The binder covers a largely nonpolar, mostly helical patch on a bacterial methyltransferase type 11 domain-containing protein. The target's L87, C91, F94, L95, M112, F115 and Y116 form the middle of this surface, with loop residues W130 and A102 toward either end. The binder, a 65-residue minibinder, lays two helices across it. All structures and binding effects described here are computed predictions, and none has been measured.

Target sequence: MKLNLGCGDKILPEYTNVDVAPSRAGKKPDVLCDLRALTPFDDGVAEEILSVHVVEHFWRWEVVDILREWVRVLKPGGRMVIECPNLQSACETFLADPDRHAGPGSEGQRSMWVFYGDPSWRDPLMVHRWGYTPKSLASVLTEAGLVNIRQEAAQFKLREPRDMRIVGEKPENPGAQDRGSIWKKLFS

Starting binder, the first running best: GLSPEEREEKDERIEYLLREIYINSIDIVEVKERVGGPKVNEDPEMKDLQEELVESVEDLKAALQ

Modelled complex:
């Protein structure tokens, strides 16, 4: 199965869409679940996990444990696909023309959303809790146990400044869990 | 590389800068709404906020390296 974690309004027909609550537009996920504890899902059931604009909402001190939980649900050789703001590109874009962001209208404000999220929520608690570069996101994915980490072109935010897309894979032989128990296979 | 304490200090600085950028951006929106029009960028409060925002983003860029 393919999981779309933190789906919000983005209901994808090829995916099992997962979120903690229905979206503000009233769209219902296929599964209601805390993304920090994927308790409805057994080990190794997903061939792909997709997450778009989710990881920047976790605290830096919790994100690796959350990603390890997502890796638990991946099949050996399964892929994890993360799209989120590229904070270094956001800084560079802003500094190249700071006066554009001070101008009237929503275009200037959208470039600031990379730093703190969409202000249409009108809730200061909905600010981004962390920011990533391609390097720092690859680092947390590596720490969570993914391999073959690479950057691809972002697919969901097609306007500038574009998001980054970082892809990694669960090892084909994730150690003792795969080797350690013919008994787990017999009794699961 | 960084020690665990140095990493934590860097992470706290990044978090602080992201929050400062957010607060400053709210204040900029409020000045735009109050002043409005083609002279908004000449307002002394707007100029101060824009300078502070630029400094915070420069500091954030440096902290991300």
């Amino acid at each position: 199965m393919k999981l779309n974690l933190g789906c919000g309004d983005k209901i994808l027909p090829e995916y099992t869409n997962v979120d903690v609550a229905p979206s503000r537009a009233g769209k219902k996920p296929d599964v209601l679940c805390d993304l920090r504890a994927l308790t409805p899902f057994d080990d190794g059931v997903a061939e792909e996990i997709l997450s778009v604009h989710v990881v920047e909402h976790f605290w830096r001190w919790e994100v690796v444990d959350i990603l390890r939980e997502w890796v638990r649900v991946l099949k050996p050789g399964g892929r994890m696909v993360i799209e989120c703001p590229n904070l270094q590109s956001a800084c560079e874009t802003f500094l190249a023309d700071p006066d554009r962001h001070a101008g009237p209208g929503s275009e200037g404000q959208r470039s600031m959303w990379v730093f703190y999220g969409d202000p249409s929520w009108r809730d200061p608690l909905m600010v981004h809790r962390w920011g990533y570069t391609p390097k720092s996101l690859a680092s947390v994915l590596t720490e969570a146990g993914l391999v073959n980490i690479r950057q691809e072109a972002a697919q969901f935010k097609l306007r500038e400044p574009r998001d980054m897309r970082i892809v990694g894979e669960k090892p084909e032989n994730p150690g003792a869990q795969d080797r350690g128990s013919i008994w787990k296979k017999l009794f699961s | 590389g960084l020690s665990p304490e140095e990493r934590e200090e860097k992470d706290e600085r990044i978090e602080y800068l992201l929050r400062e950028i957010y607060i400053n951006s709210i204040d900029i929106v409020e000045v735009k709404e109050r002043v409005g029009g083609p002279k908004v960028n000449e307002d002394p409060e707007m100029k101060d906020l824009q300078e502070e925002l630029v400094e915070s983003v420069e500091d954030l860029k440096a902290a991300l390296q």

## Trial 1

Q: True or false: I14->F/E58->V/L64->I is predicted to bind less tightly than the running best.

A: True, far less tightly. In the starting binder, I14 rests against target W130, E58 against L95, and L64 against L87 and T133. All three replacements are nonpolar, like most of that surface, but their shapes differ. The variant cannot be placed reliably, so the cause stays open.

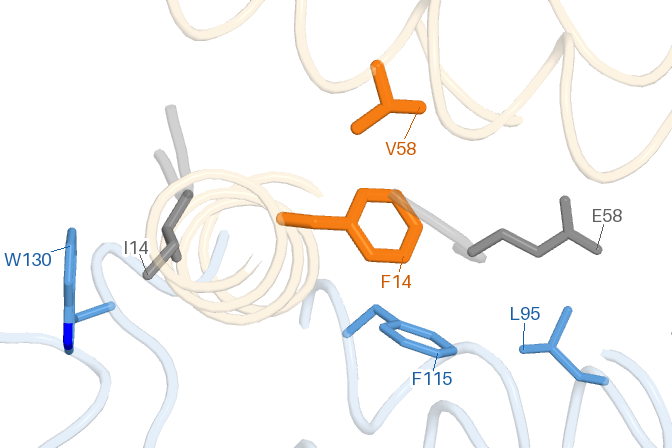
I14->F/E58->V overlaid on the earlier pose near target L95, F115 and W130, with old side chains gray, new ones orange and target residues blue. In every panel, a dashed line is a polar contact in that particular model; some don't hold up in repeat predictions, and the text doesn't count them.

## Trial 2

Q: Does Y22->K outperform the running best in predicted binding?

A: No, it underperforms badly. On the first helix, Y22 lies against target Y116 and V127. Lysine replaces its broad ring with a flexible, charged chain, and no dependable pose emerges. The starting interface may rely on that ring.

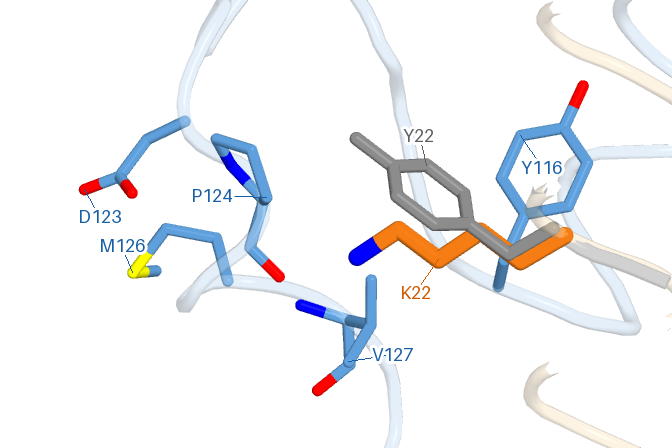
Y22->K overlaid on the earlier pose near target Y116 and V127.

## Trial 3

Q: Would V57->I/L60->Y/K61->R tighten or loosen the modelled grip on the target?

A: Loosen it greatly. These three second-helix residues surround target C91, with V57 also meeting F94, L95 and F115, and L60 meeting L87 and F115. Every replacement is larger, so crowding is plausible, though the variant's placement is too uncertain to show it.

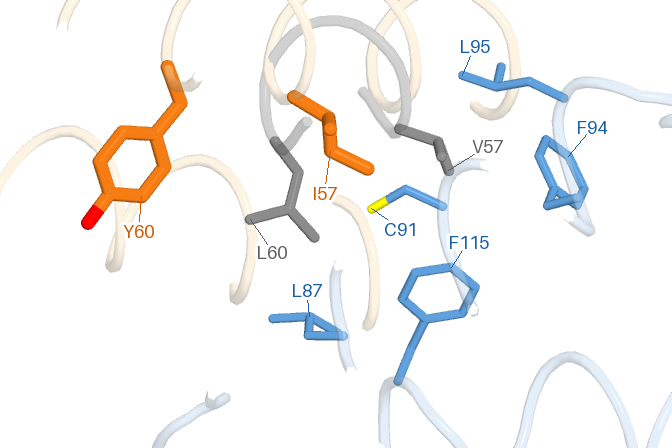
V57->I/L60->Y overlaid on the earlier pose near target L87, C91, F94 and F115.

## Trial 4

Q: True or false: S25->N is expected to bind less tightly than the running best.

A: True, by a wide margin. The small S25 on the first helix touches target Y116. Asparagine is bulkier and needs well-placed partners for its amide. It may not find them in this design, but there is no trustworthy pose to check.

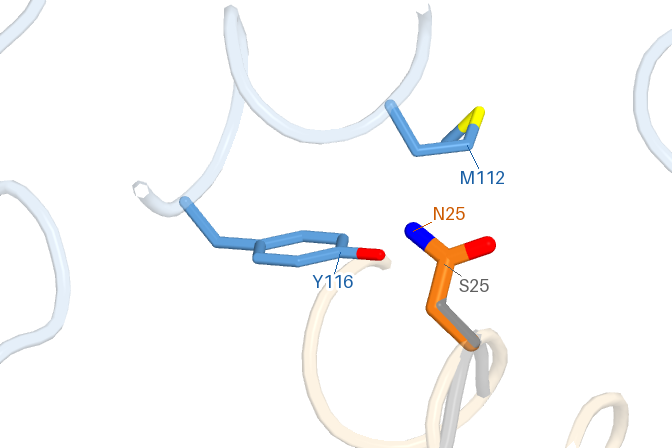
S25->N overlaid on the earlier pose near target M112 and Y116.

## Trial 5

Q: Does Q50->R/E58->R/K61->Y outperform the running best in computed binding?

A: Yes, and it becomes the running best. Position 50 keeps its contact with target A102, and as arginine adds a salt bridge to D99. R58 touches L95, as the glutamate did. Where K61 reached only C91, Y61 spreads over target Q88, C91, E92 and L95 and hydrogen-bonds to E92. A positive charge suits the acidic D99, and tyrosine suits a spot that is part greasy, part polar. Both may help, but their shares cannot be separated.

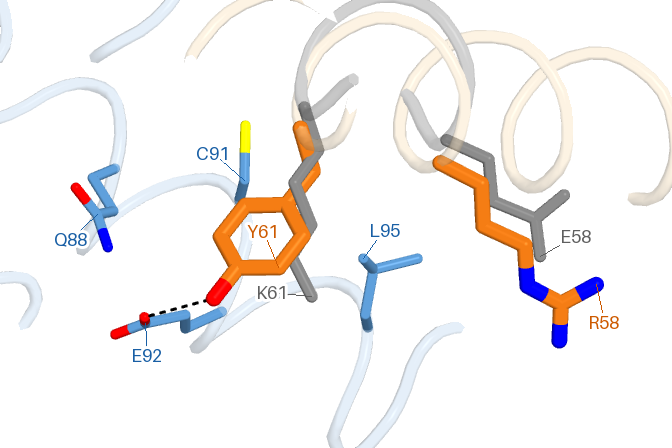
K61->Y/E58->R with target Q88, C91, E92 and L95.

## Trial 6

Q: Would K32->G tighten or loosen the predicted grip?

A: Tighten it, and the substitution is kept. K32 touches target A102 and hydrogen-bonds to the backbone of G103, whereas glycine only grazes P104. However, binder I28 now meets target G103 and P104, and binder V29 meets Q109. Removing the long side chain apparently lets the first helix settle against this loop, which seems worth more than the lost bond.

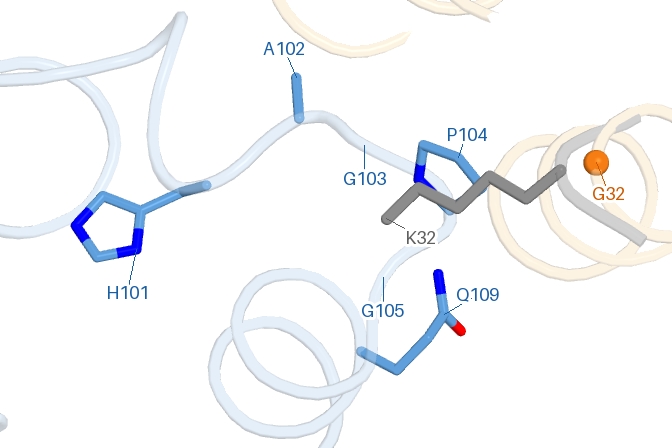
K32->G with target A102, G103, P104 and Q109.

## Trial 7

Q: True or false: Y22->K is predicted to bind less tightly than the present running best.

A: False; binding is roughly equal, and the running best stands. Y22 now touches only target Y116, and lysine keeps that contact, presumably through its hydrocarbon stem. The same substitution was very costly in trial 2, so the contacts gained since then may have made the ring dispensable.

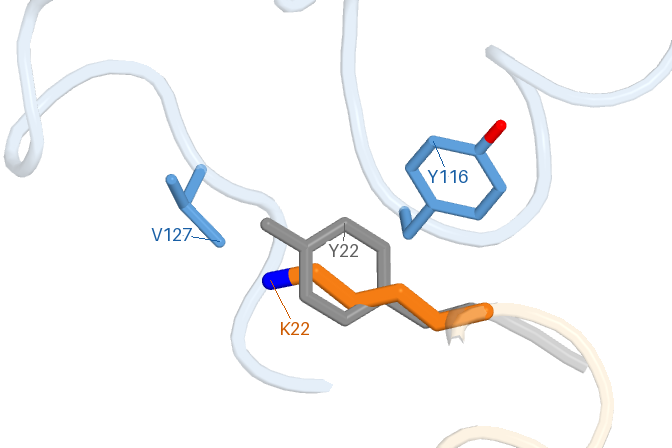
Y22->K with target Y116 and V127.

## Trial 8

Q: Does Y22->K/S25->N/V29->A outperform the running best in modelled binding?

A: Yes, and all three substitutions carry forward. K22 stays against target Y116 and A29 against Q109, while binder V54 loses touch with P98. The big change is at position 25. Serine merely touched target Y116, but asparagine hydrogen-bonds to Q109 and Y116, makes a backbone hydrogen bond with Q109, and nestles against M112.

Y22->K alone was neutral, which points to N25, A29 or the combination. Given trial 4, asparagine probably needs the right surroundings, perhaps the room left by smaller residues at 29 and 32.

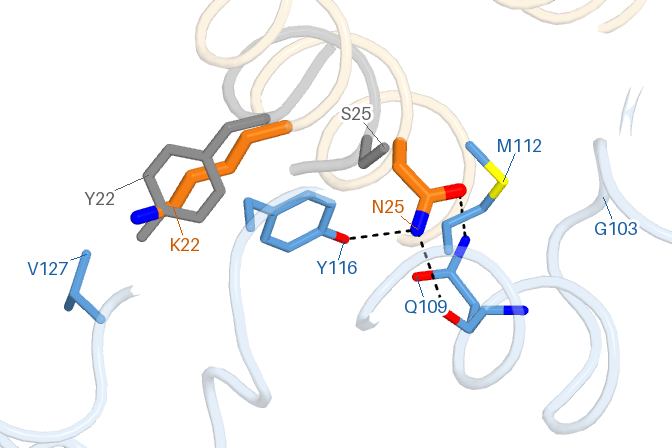
S25->N/Y22->K with target Q109, M112 and Y116.

## Trial 9

Q: Would D11->L/L18->F/L53->F tighten or loosen the computed grip?

A: Loosen it severely. Binder D11 borders target W130, L18 sits against L87 and F115, and L53 fits among F94, A102 and M112. The two phenylalanines may be too bulky for sites that leucine already fills, but the variant has no convincing pose to confirm this.

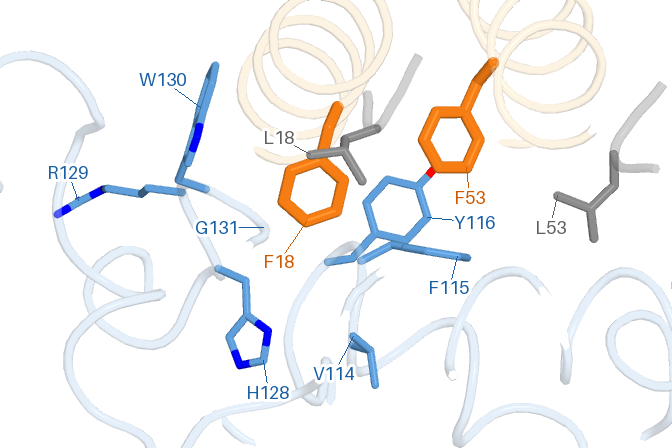
L18->F/L53->F with target F115, Y116 and W130.

## Trial 10

Q: True or false: I21->S/V57->I/Y61->W is expected to bind less tightly than the running best.

A: True, much less tightly. Serine gives up the nonpolar bulk that I21 sets against target F115 and Y116. Isoleucine enlarges V57 beside C91, F94 and L95, and tryptophan lacks the hydroxyl that Y61 can offer E92. Any of these could matter, and the binder's position becomes uncertain.

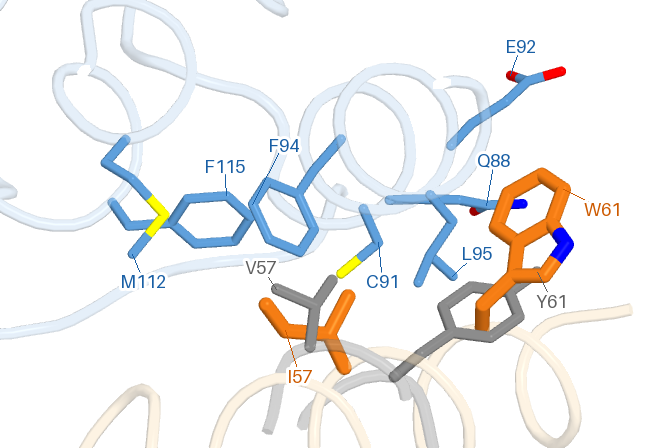
Y61->W/V57->I with target C91, E92, F94 and L95.

## Trial 11

Q: Does G32->V/R50->N/V54->E outperform the running best in predicted binding?

A: No, it falls far behind. Valine adds bulk beside target P104. Asparagine cannot reproduce the salt bridge from R50 to D99, and may be too short for its hydrogen bonds to the D99 and A102 backbone. Glutamate puts a charge where V54 meets target F94. No reliable pose distinguishes these explanations.

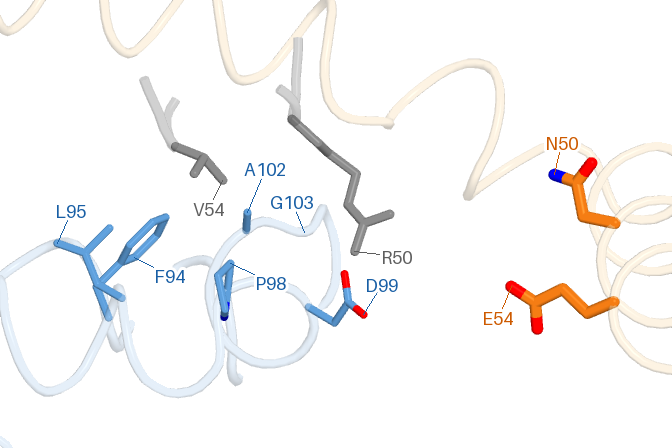
R50->N/V54->E overlaid on the earlier pose near target F94, D99 and A102.

## Trial 12

Q: Would N25->T/V54->G/Y61->F tighten or loosen the modelled grip?

A: Loosen it drastically. The binder adopts another pose, in which none of the three positions keeps a steady hold on the target. Gone are the N25 bonds to target Q109 and Y116, the V54 contact with F94, and the Y61 bond to E92. Glycine may also weaken the second helix.

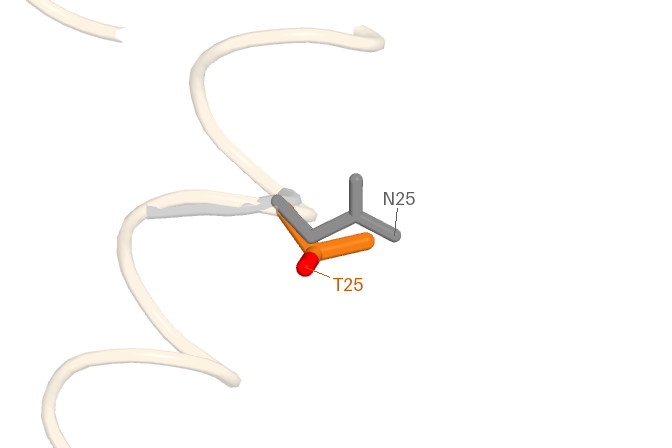
N25->T with the old binder overlaid on the new pose, and no target residue near enough to draw.

## Trial 13

Q: True or false: L18->M/V54->S/V57->S is predicted to bind less tightly than the running best.

A: True, and the drop is large. Both valines cover target F94, and V57 also meets C91 and L95, so small polar serines are likely a poor match. Methionine keeps position 18, beside target L87 and F115, nonpolar but makes it more flexible. The variant finds no well-defined placement.

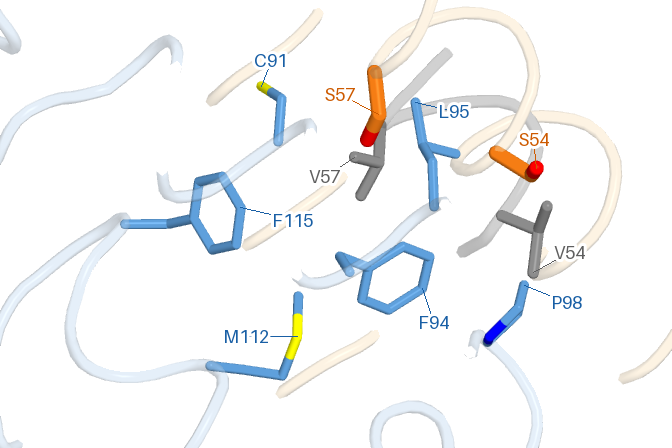
V57->S/V54->S overlaid on the earlier pose near target C91, F94 and L95.

## Trial 14

Q: Does G1->P/I14->H/L60->R outperform the running best in computed binding?

A: No, it does far worse. Binder G1 has no lasting target contact. Histidine makes the I14 site beside target W130 more polar, and arginine brings a charge to where L60 meets L87, C91 and F115. Burying that charge could be costly, though no credible pose is available to test the idea.

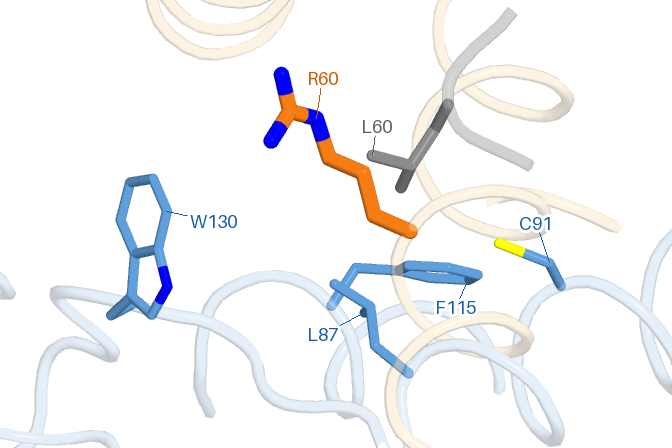
L60->R overlaid on the earlier pose near target L87, C91 and F115.

## Trial 15

Q: Would D11->L/G32->A/Y61->L tighten or loosen the predicted grip?

A: Loosen it. L11 keeps target W130 and adds R60, A32 rests on P104, and L61 touches the same four residues as tyrosine but loses the hydrogen bond to E92. Binder E8 and E15 gain salt bridges to target R60, binder R7 no longer sits near that like charge, and L18 reaches W130. Meanwhile, binder I28 loses target G103 and P104. The losses at the loop and at E92 seem to outweigh all the gains.

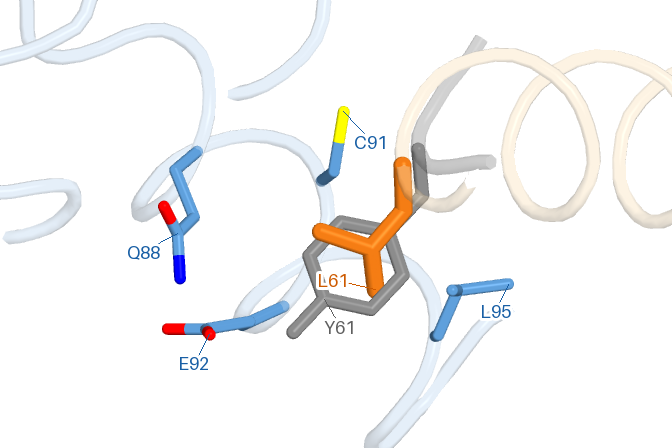
Y61->L with target Q88, C91, E92 and L95.

## Trial 16

Q: True or false: E15->M/N25->L/V54->I is expected to bind less tightly than the running best.

A: True, far less tightly. M15 adds target W61 to its contact with W130, and I54 adds P98 and A102 to F94. L25 still touches target M112 and Y116 but loses every hydrogen bond that asparagine made, and binder L53 parts from M112. Extra nonpolar contact apparently cannot make up for these losses.

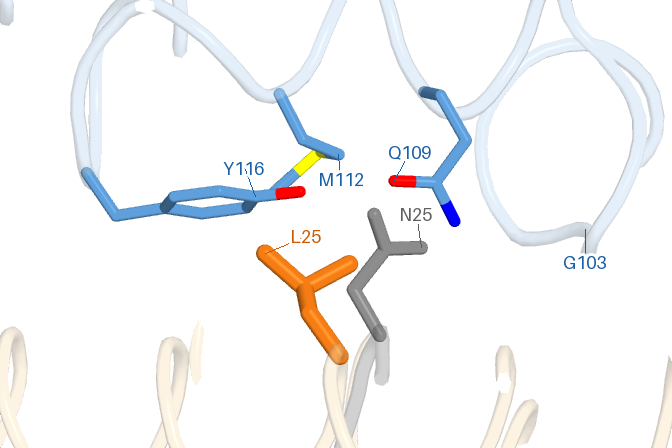
N25->L with target Q109, M112 and Y116.

## Trial 17

Q: Does M46->F/L53->K/L64->N outperform the running best in modelled binding?

A: No, it underperforms heavily. In the running best, M46 touches target P104, L53 meets F94, A102 and M112, and L64 meets L87 and T133. The variant takes a different pose, with no stable contact at any of the three positions. Trading two leucines for a charged and a polar residue plausibly undermines the second helix's nonpolar face.

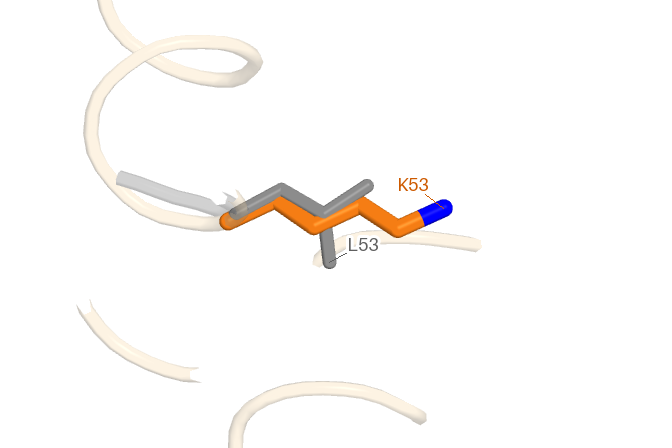
L53->K with the old binder overlaid on the new pose, and no target residue near enough to draw.

## What the target wants

The best design overall comes from trial 8 and carries Y22->K/S25->N/V29->A/K32->G/Q50->R/E58->R/K61->Y. It is predicted to bind far better than the starting binder, with a confidently modelled interface.

Final binder: GLSPEEREEKDERIEYLLREIKINNIDIAEVGERVGGPKVNEDPEMKDLREELVESVRDLYAALQ

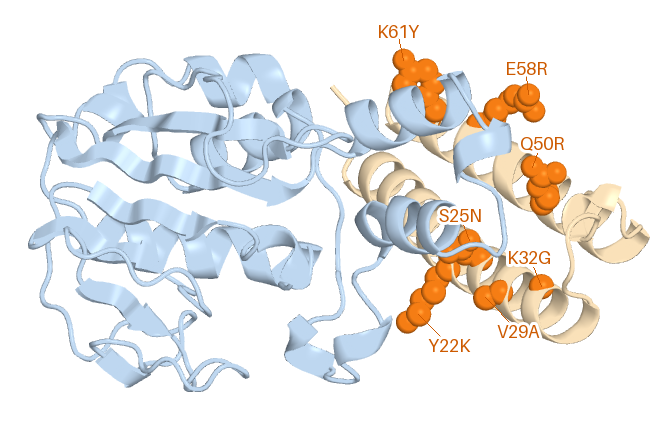
The final complex, with the target pale blue, the binder pale orange and side chains that differ from the start as orange spheres.

The predictions favor a core of medium-sized aliphatic side chains. Binder L18, I21, L53, V54, V57, L60 and L64 cover the target's nonpolar patch around L87, C91, F94 and F115, while I14 rests on W130.

Around that core, they favor polar groups with specific partners: binder R50 for target D99, Y61 for E92, and N25 for Q109 and Y116. Glycine at binder position 32 appears to let I28 reach the target's G103 and P104. Context matters, since K22 and N25 each fare badly alone in the starting binder yet both belong to the best design.

The predictions argue against adding bulk, charge or polarity to the core, enlarging position 32, or giving up the hydrogen bonds at 25, 50 and 61. These warnings come mostly from substitutions made together, so they are firmer as a pattern than for any single residue.